# Reading a minibinder's interface with dCTP deaminase

The target is a bacterial dCTP deaminase, an enzyme of nucleotide metabolism. Its binding site spans a short helix, several strands and their neighbouring loops, mixing hydrophobic patches with charged groups.

Target sequence: MFLSHQTIEKYIDEGKILIEPDFDKKNLRPVGIRIHLAKNLLLPEPNQVISLTVAQELKYKEIDLTREDFLLEPGQFVLGASYEAIQTPPNVLAILDGRSTVARLGLTIHITASVIDGTFETPHVAVLEIKNVGNFKIRLNFKDPVAMMLFAELKDPVTQKIQSQYGGGQSKATPPNLRFRTGDDK

The starting binder, with 70 residues and two helices: NQEAMDRAEAANRDYRAEHMRLAPELVDLYDEAQHDPEGTAQAFVQLGQKMEQAHDNFEQTLIQIWREAQ

Computed backbone of the complex, before any changes:
């Protein structure tokens, strides 16, 4: 059952839902919370030779949005993370949902590992795959609103790790270990 | 540009509606997985594929909208 703002606030105040580094209650919405862009972006360096079949460390330029301006050009891709790191109790799921205002500007945000469950021992951030598919140059700012997070209560607490492409997030903003799909797209 | 922005907003609304239709299925699978982890494993994969397809369709729709606006 999806939680209303009253239950979400109660669980935050009781420490059942942990949000780091901080939570401003103005971001509490009727059925969720606003999620914002963290300060660090990872811009893939061009001119890399990529192996399709071997896991490898990709090279990124790290951008700190509190220290420099960044314009995402039409056709450009960047990795980001949520500012909020979230941990839920075993009987609560956190599920990410995108925001419409980014699409209007030609920006898409794909959220890798869009579910946080109560098996996580520490607060986790969402990883954001950010693309400019429009015609505008888009300035990305620290704490831009990027998503909504919904919370659902389970009938029973999660007692074992569920291995799925939804689960995960990361305990901090770090480059994901990228593996490219091969073969079947040809 | 205003027409493209309006179409993009409508496409995002459709994508979010599909995501919100699928979200209760995910909650139900989490509940079922506590009692039948092997029997739900494939359903998690299939639901993930549905959500990825919804995002891909949305992204392709946006690409087309902005291409036509040029």

All structures and effects on binding here are computed predictions, not measurements. Each candidate makes substitutions in the current lead, the best binder so far.

## E59M

What happens when a glutamate in the binder's second helix becomes methionine? The candidate scores far below the starting design, which remains the current lead.

Binder E59 forms a salt bridge with target K131, whereas the M59 binder cannot be placed reliably on the target. Methionine has similar reach but no charge, suggesting that the charge pair matters.

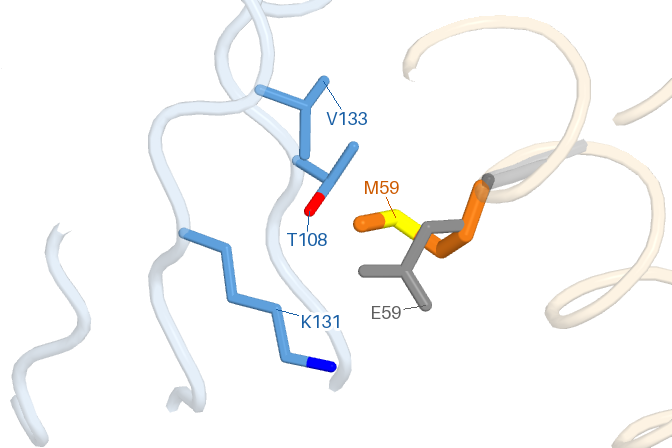
E59M is overlaid on the earlier pose, with the old side chain gray, the new one orange, and target T108, K131 and V133 blue. Throughout, dashed lines are the polar contacts of just the one model drawn; the discussion ignores those that don't recur across predictions.

## R16Q, V27A and Y30F

How does the first helix respond to these three substitutions? They score below the current lead and are dropped.

Binder Q16 loses arginine's salt bridge to target D97, and A27 only grazes target A152, where valine packed. F30 keeps part of tyrosine's hydrophobic seat but lacks the hydroxyl that bonded to target D117. Any of these losses could contribute.

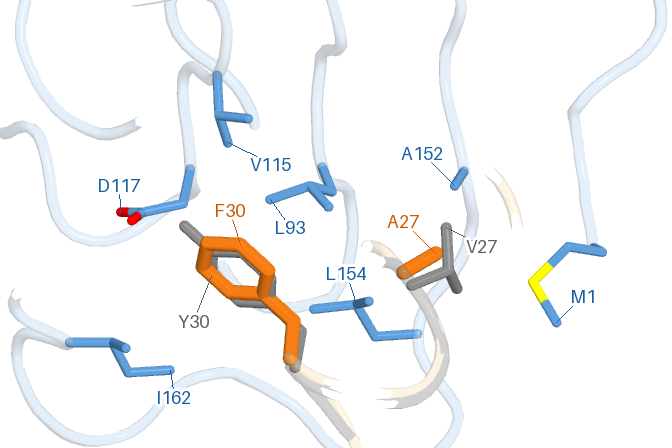
Y30F and V27A are shown with target L93, V115, D117, A152 and I162.

## E52D

Does shortening an acidic side chain in the second helix matter? The candidate scores about level with the current lead and is not kept.

Binder E52 hydrogen-bonds to target H110, while D52 bonds to target Q165 and Y166 instead. One polar arrangement may simply compensate for the other.

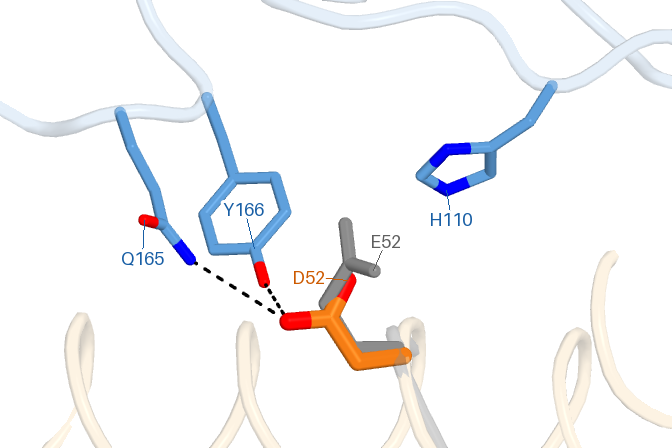
E52D appears beside target H110, Q165 and Y166.

## H19F and H55F

What if a histidine in each helix becomes phenylalanine? This pair scores above the current lead and replaces it.

Binder H19 merely brushed the target, but F19 rests against target D97. F55 retains histidine's contact with target H110 and adds I109. The larger, nonpolar rings may fit these surfaces more fully, although neither substitution is tested alone.

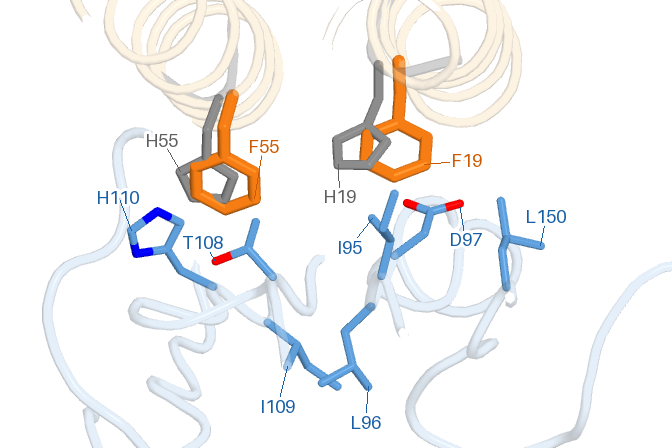
H19F and H55F are drawn with target I95, D97, I109 and H110.

## A8S

What does adding a hydroxyl early in the first helix do? The candidate scores above the current lead, so S8 is carried forward.

Alanine scarcely reached target R104, whereas serine packs against it. Binder D6 also gains a salt bridge to that arginine, and binder L62 regains contact with target V133. Serine shows no hydrogen bond to the target, so the benefit may come from a small shift in seating.

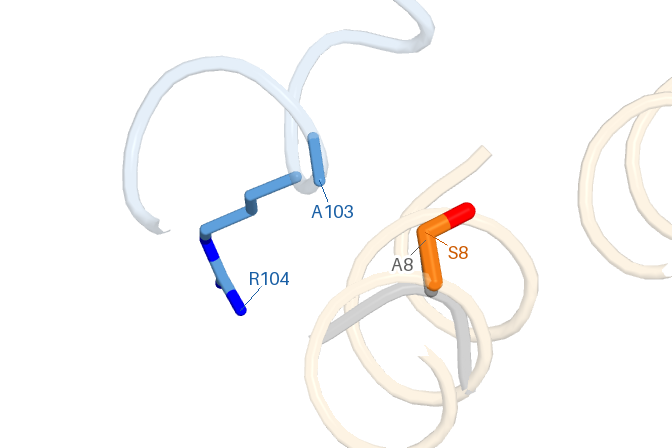
A8S is shown near target A103 and R104.

## F44M and E52Q

How does the second helix fare with a ring and a charge removed? It scores roughly even with the current lead, which stays.

Binder M44 gives up phenylalanine's contact with target I162, but stays against target Y166 and bonds to it through the backbone. Q52 loses the hydrogen bond to target H110. Other contacts come and go, perhaps balancing out.

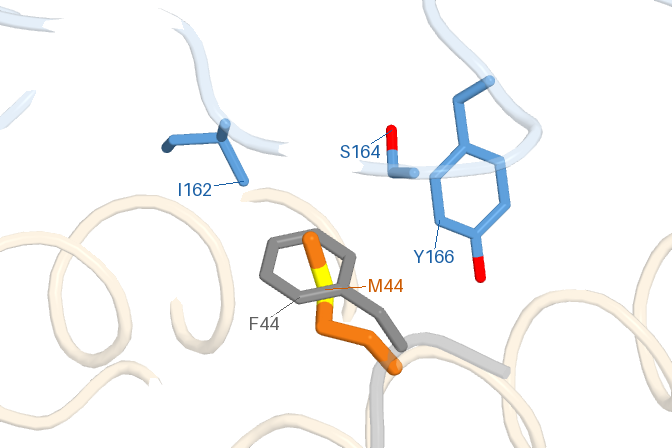
F44M appears with target I162, S164 and Y166.

## Q46E

Does a new negative charge on the second helix make a difference? The candidate essentially ties with the current lead and is set aside.

Neither side chain makes a lasting contact with the target, which probably explains the indifference.

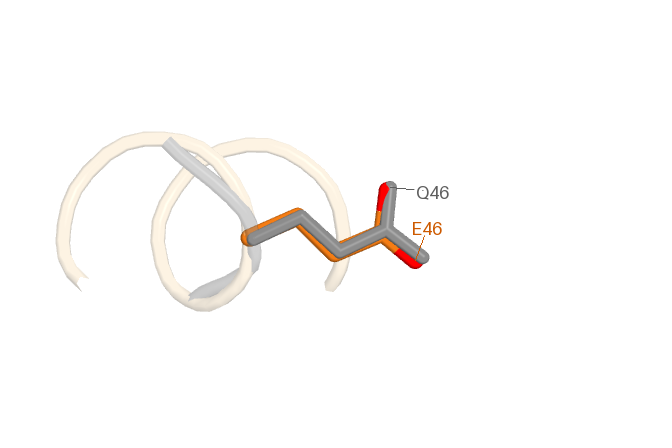
Q46E is shown with no target residue close enough to draw.

## L26G and Y30M

What follows from placing glycine and methionine a turn apart in the first helix? The result scores far below the current lead and is discarded.

Binder L26 lay against target Y166, and glycine has no side chain to replace it. Binder Y30 nestled among target L93, V115 and I162 while bonding to D117; M30 packs only against target L154. The stripped patch is a likely cause, and glycine may also loosen the helix.

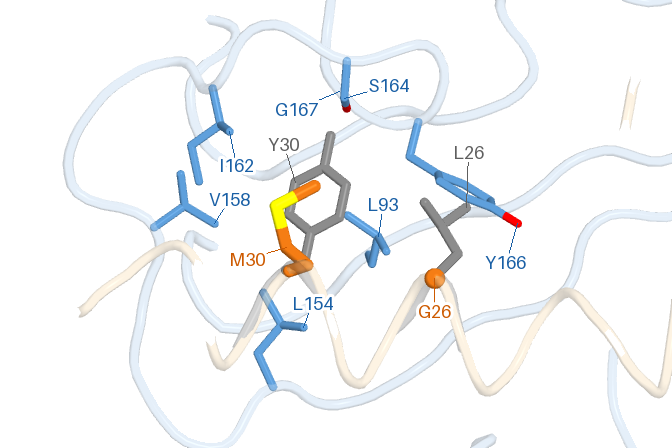
Y30M and L26G are drawn with target L93, L154, I162 and Y166.

## N12F, R16L and A23G

How do two hydrophobic side chains and a glycine suit the first helix? Together they score below the current lead, which stands.

Binder F12 spreads over target G98, R99, S100 and A103 but forfeits asparagine's hydrogen bond to the S100 backbone. L16 cannot form the salt bridge to target D97, and G23 loses alanine's faint touch on target F2 and I95. The added packing apparently fails to cover the combined cost.

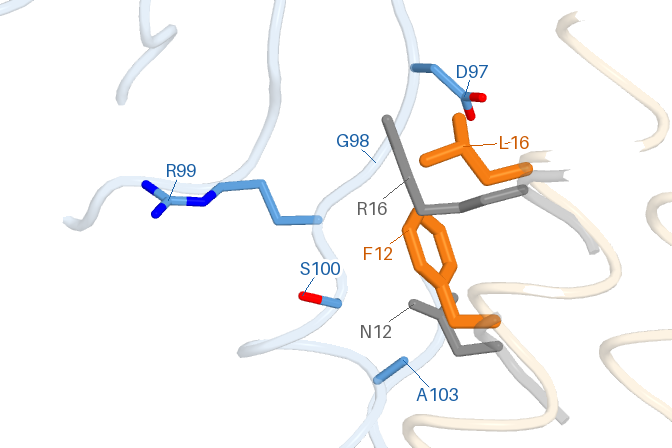
N12F and R16L appear with target D97, G98, R99, S100 and A103.

## R16A and P24Y

What if one first-helix side chain shrinks while another grows? This candidate scores far below the current lead and goes no further.

Binder R16 paired with target D97, and binder P24 sat against target F2. No dependable pose emerges for the variant, so contacts cannot show whether lost charge, added bulk or both are responsible.

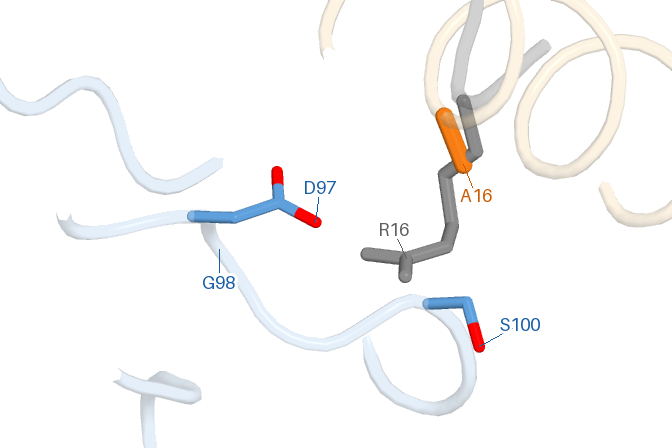
R16A is overlaid on the earlier pose beside target D97, G98 and S100.

## D31N, M51F and E52Q

What comes of turning two acids into amides and a methionine into phenylalanine? The candidate scores above the current lead, and all three substitutions are carried forward.

In the first helix, binder N31 preserves aspartate's contacts with target L154 and K155, including the bond to the K155 backbone. In the second, F51 takes over methionine's place against target Y166, while Q52 loses its bond to target H110. Elsewhere, binder Y15 gains a hydrogen bond to target D97, and binder D6 loses its salt bridge.

Ring-to-ring packing could help, as could less negative charge near target D156, but no single substitution can take the credit.

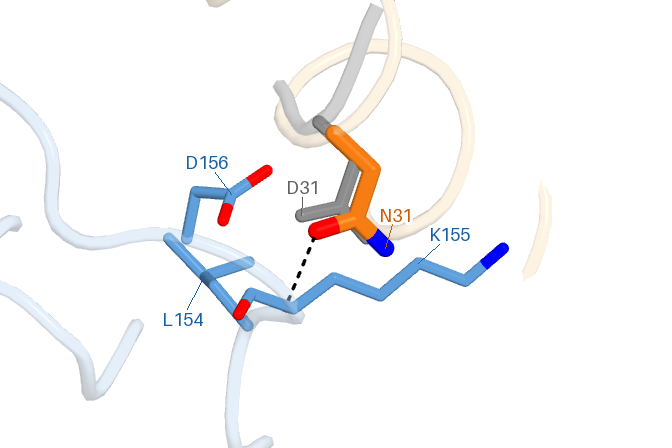
D31N is shown with target L154, K155 and D156.

## Y15L, A23F and E59W

How does redistributing aromatic side chains across both helices turn out? It scores far below the current lead, and none is kept.

Binder Y15 bonded to target D97, A23 fitted against target F2, and E59 engaged target T108 and K131. The variant has no trustworthy pose. Losing E59 is a plausible cause given E59M, though the other substitutions may contribute.

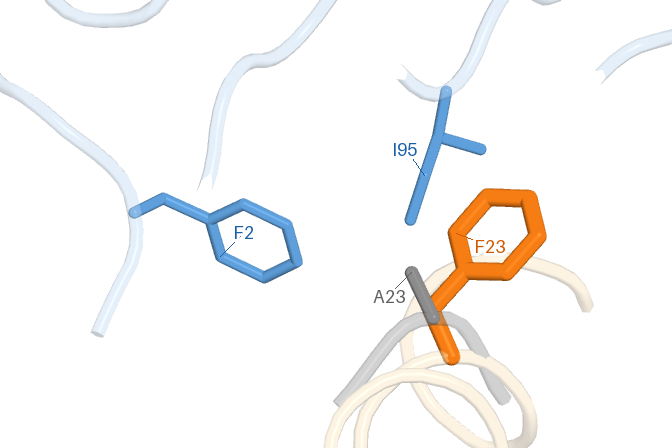
A23F is overlaid on the earlier pose near target F2 and I95.

## Q49T, W66Y and Q70L

What do these changes to the second helix and tail achieve? They score below the current lead, leaving it in place.

Binder Y66 keeps much of tryptophan's loop contact and bonds to target N135 and the R104 backbone, but no longer covers target L105 and V133. L70 trades a hydrogen bond to target N135 for packing, while position 49 remains marginal. The smaller ring or the lost amide may explain the drop.

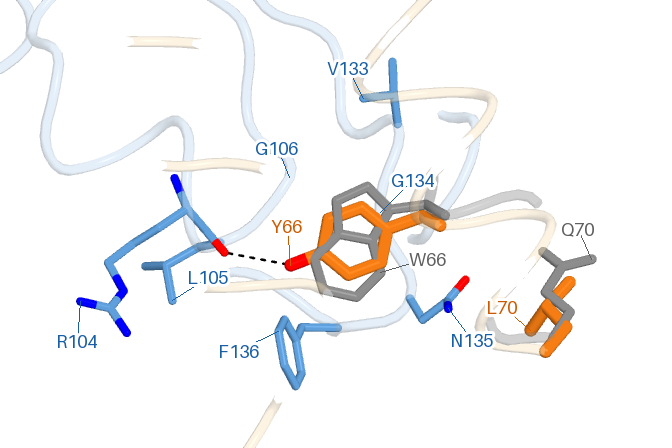
W66Y and Q70L are drawn with target R104, L105, V133, N135 and F136.

## N31K and H35K

How do two lysines fare at the end of the first helix? The pair scores far below the current lead and is dropped.

Binder K31 still touches target L154 but loses the bond to the target's K155 backbone. K35 hardly reaches target D156, to which histidine bonded. Lysine's length may suit these close polar contacts poorly, despite the nearby acid.

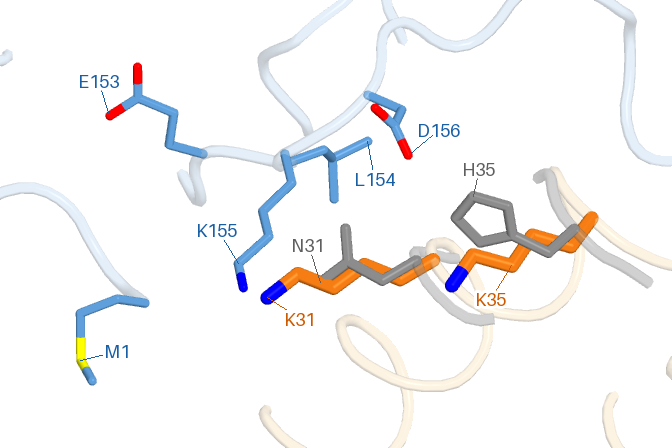
N31K and H35K appear with target L154, K155 and D156.

## F19I, L26A and Q49T

What is the effect of three smaller side chains? The candidate scores below the current lead and is not adopted.

In the first helix, binder I19 loses the ring's packing against target I95 and D97, and A26 loses leucine's against target I95 and Y166. In the second, T49 gives up only a glancing contact. Binder Y15 also releases target D97, so thinner first-helix coverage seems the likeliest explanation.

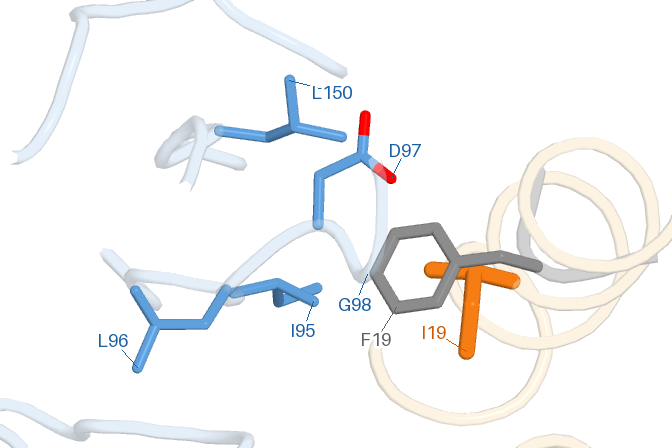
F19I is shown with target I95, L96, D97 and L150.

## The resulting design and what the target favors

The best design combines A8S, H19F, D31N, M51F, E52Q and H55F. It scores far above the start, with a confidently predicted interface.

Its sequence: NQEAMDRSEAANRDYRAEFMRLAPELVDLYNEAQHDPEGTAQAFVQLGQKFQQAFDNFEQTLIQIWREAQ

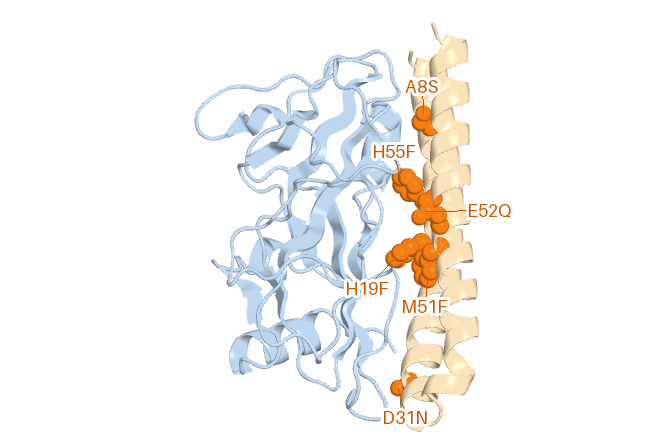
The whole complex shows the target in pale blue, the binder in pale orange, and the substituted side chains as orange spheres.

The predictions favor aromatic coverage along both binder helices: F19 on target I95 and D97, F51 on target Y166, F55 on target I109 and H110, and W66 across target L105 and the V133 loop. Binder L26 and V27 add hydrophobic packing, while Y30 offers both a ring and a hydroxyl for target D117. Most of this evidence comes from grouped substitutions.

Single substitutions support serine at binder position 8 and glutamate at 59, opposite target K131. The predictions also favor compact hydrogen-bonding side chains at binder positions 31 and 35, while 46 and 52 tolerate the conservative changes tried.

They disfavor hydrophobic replacements for binder E59, paired lysines at 31 and 35, and trimming the side chains at 19, 26, 30 or 66. Keeping binder R16 also looks prudent: every candidate replacing it scores lower, although each carries other substitutions and its salt bridge is absent from the final model.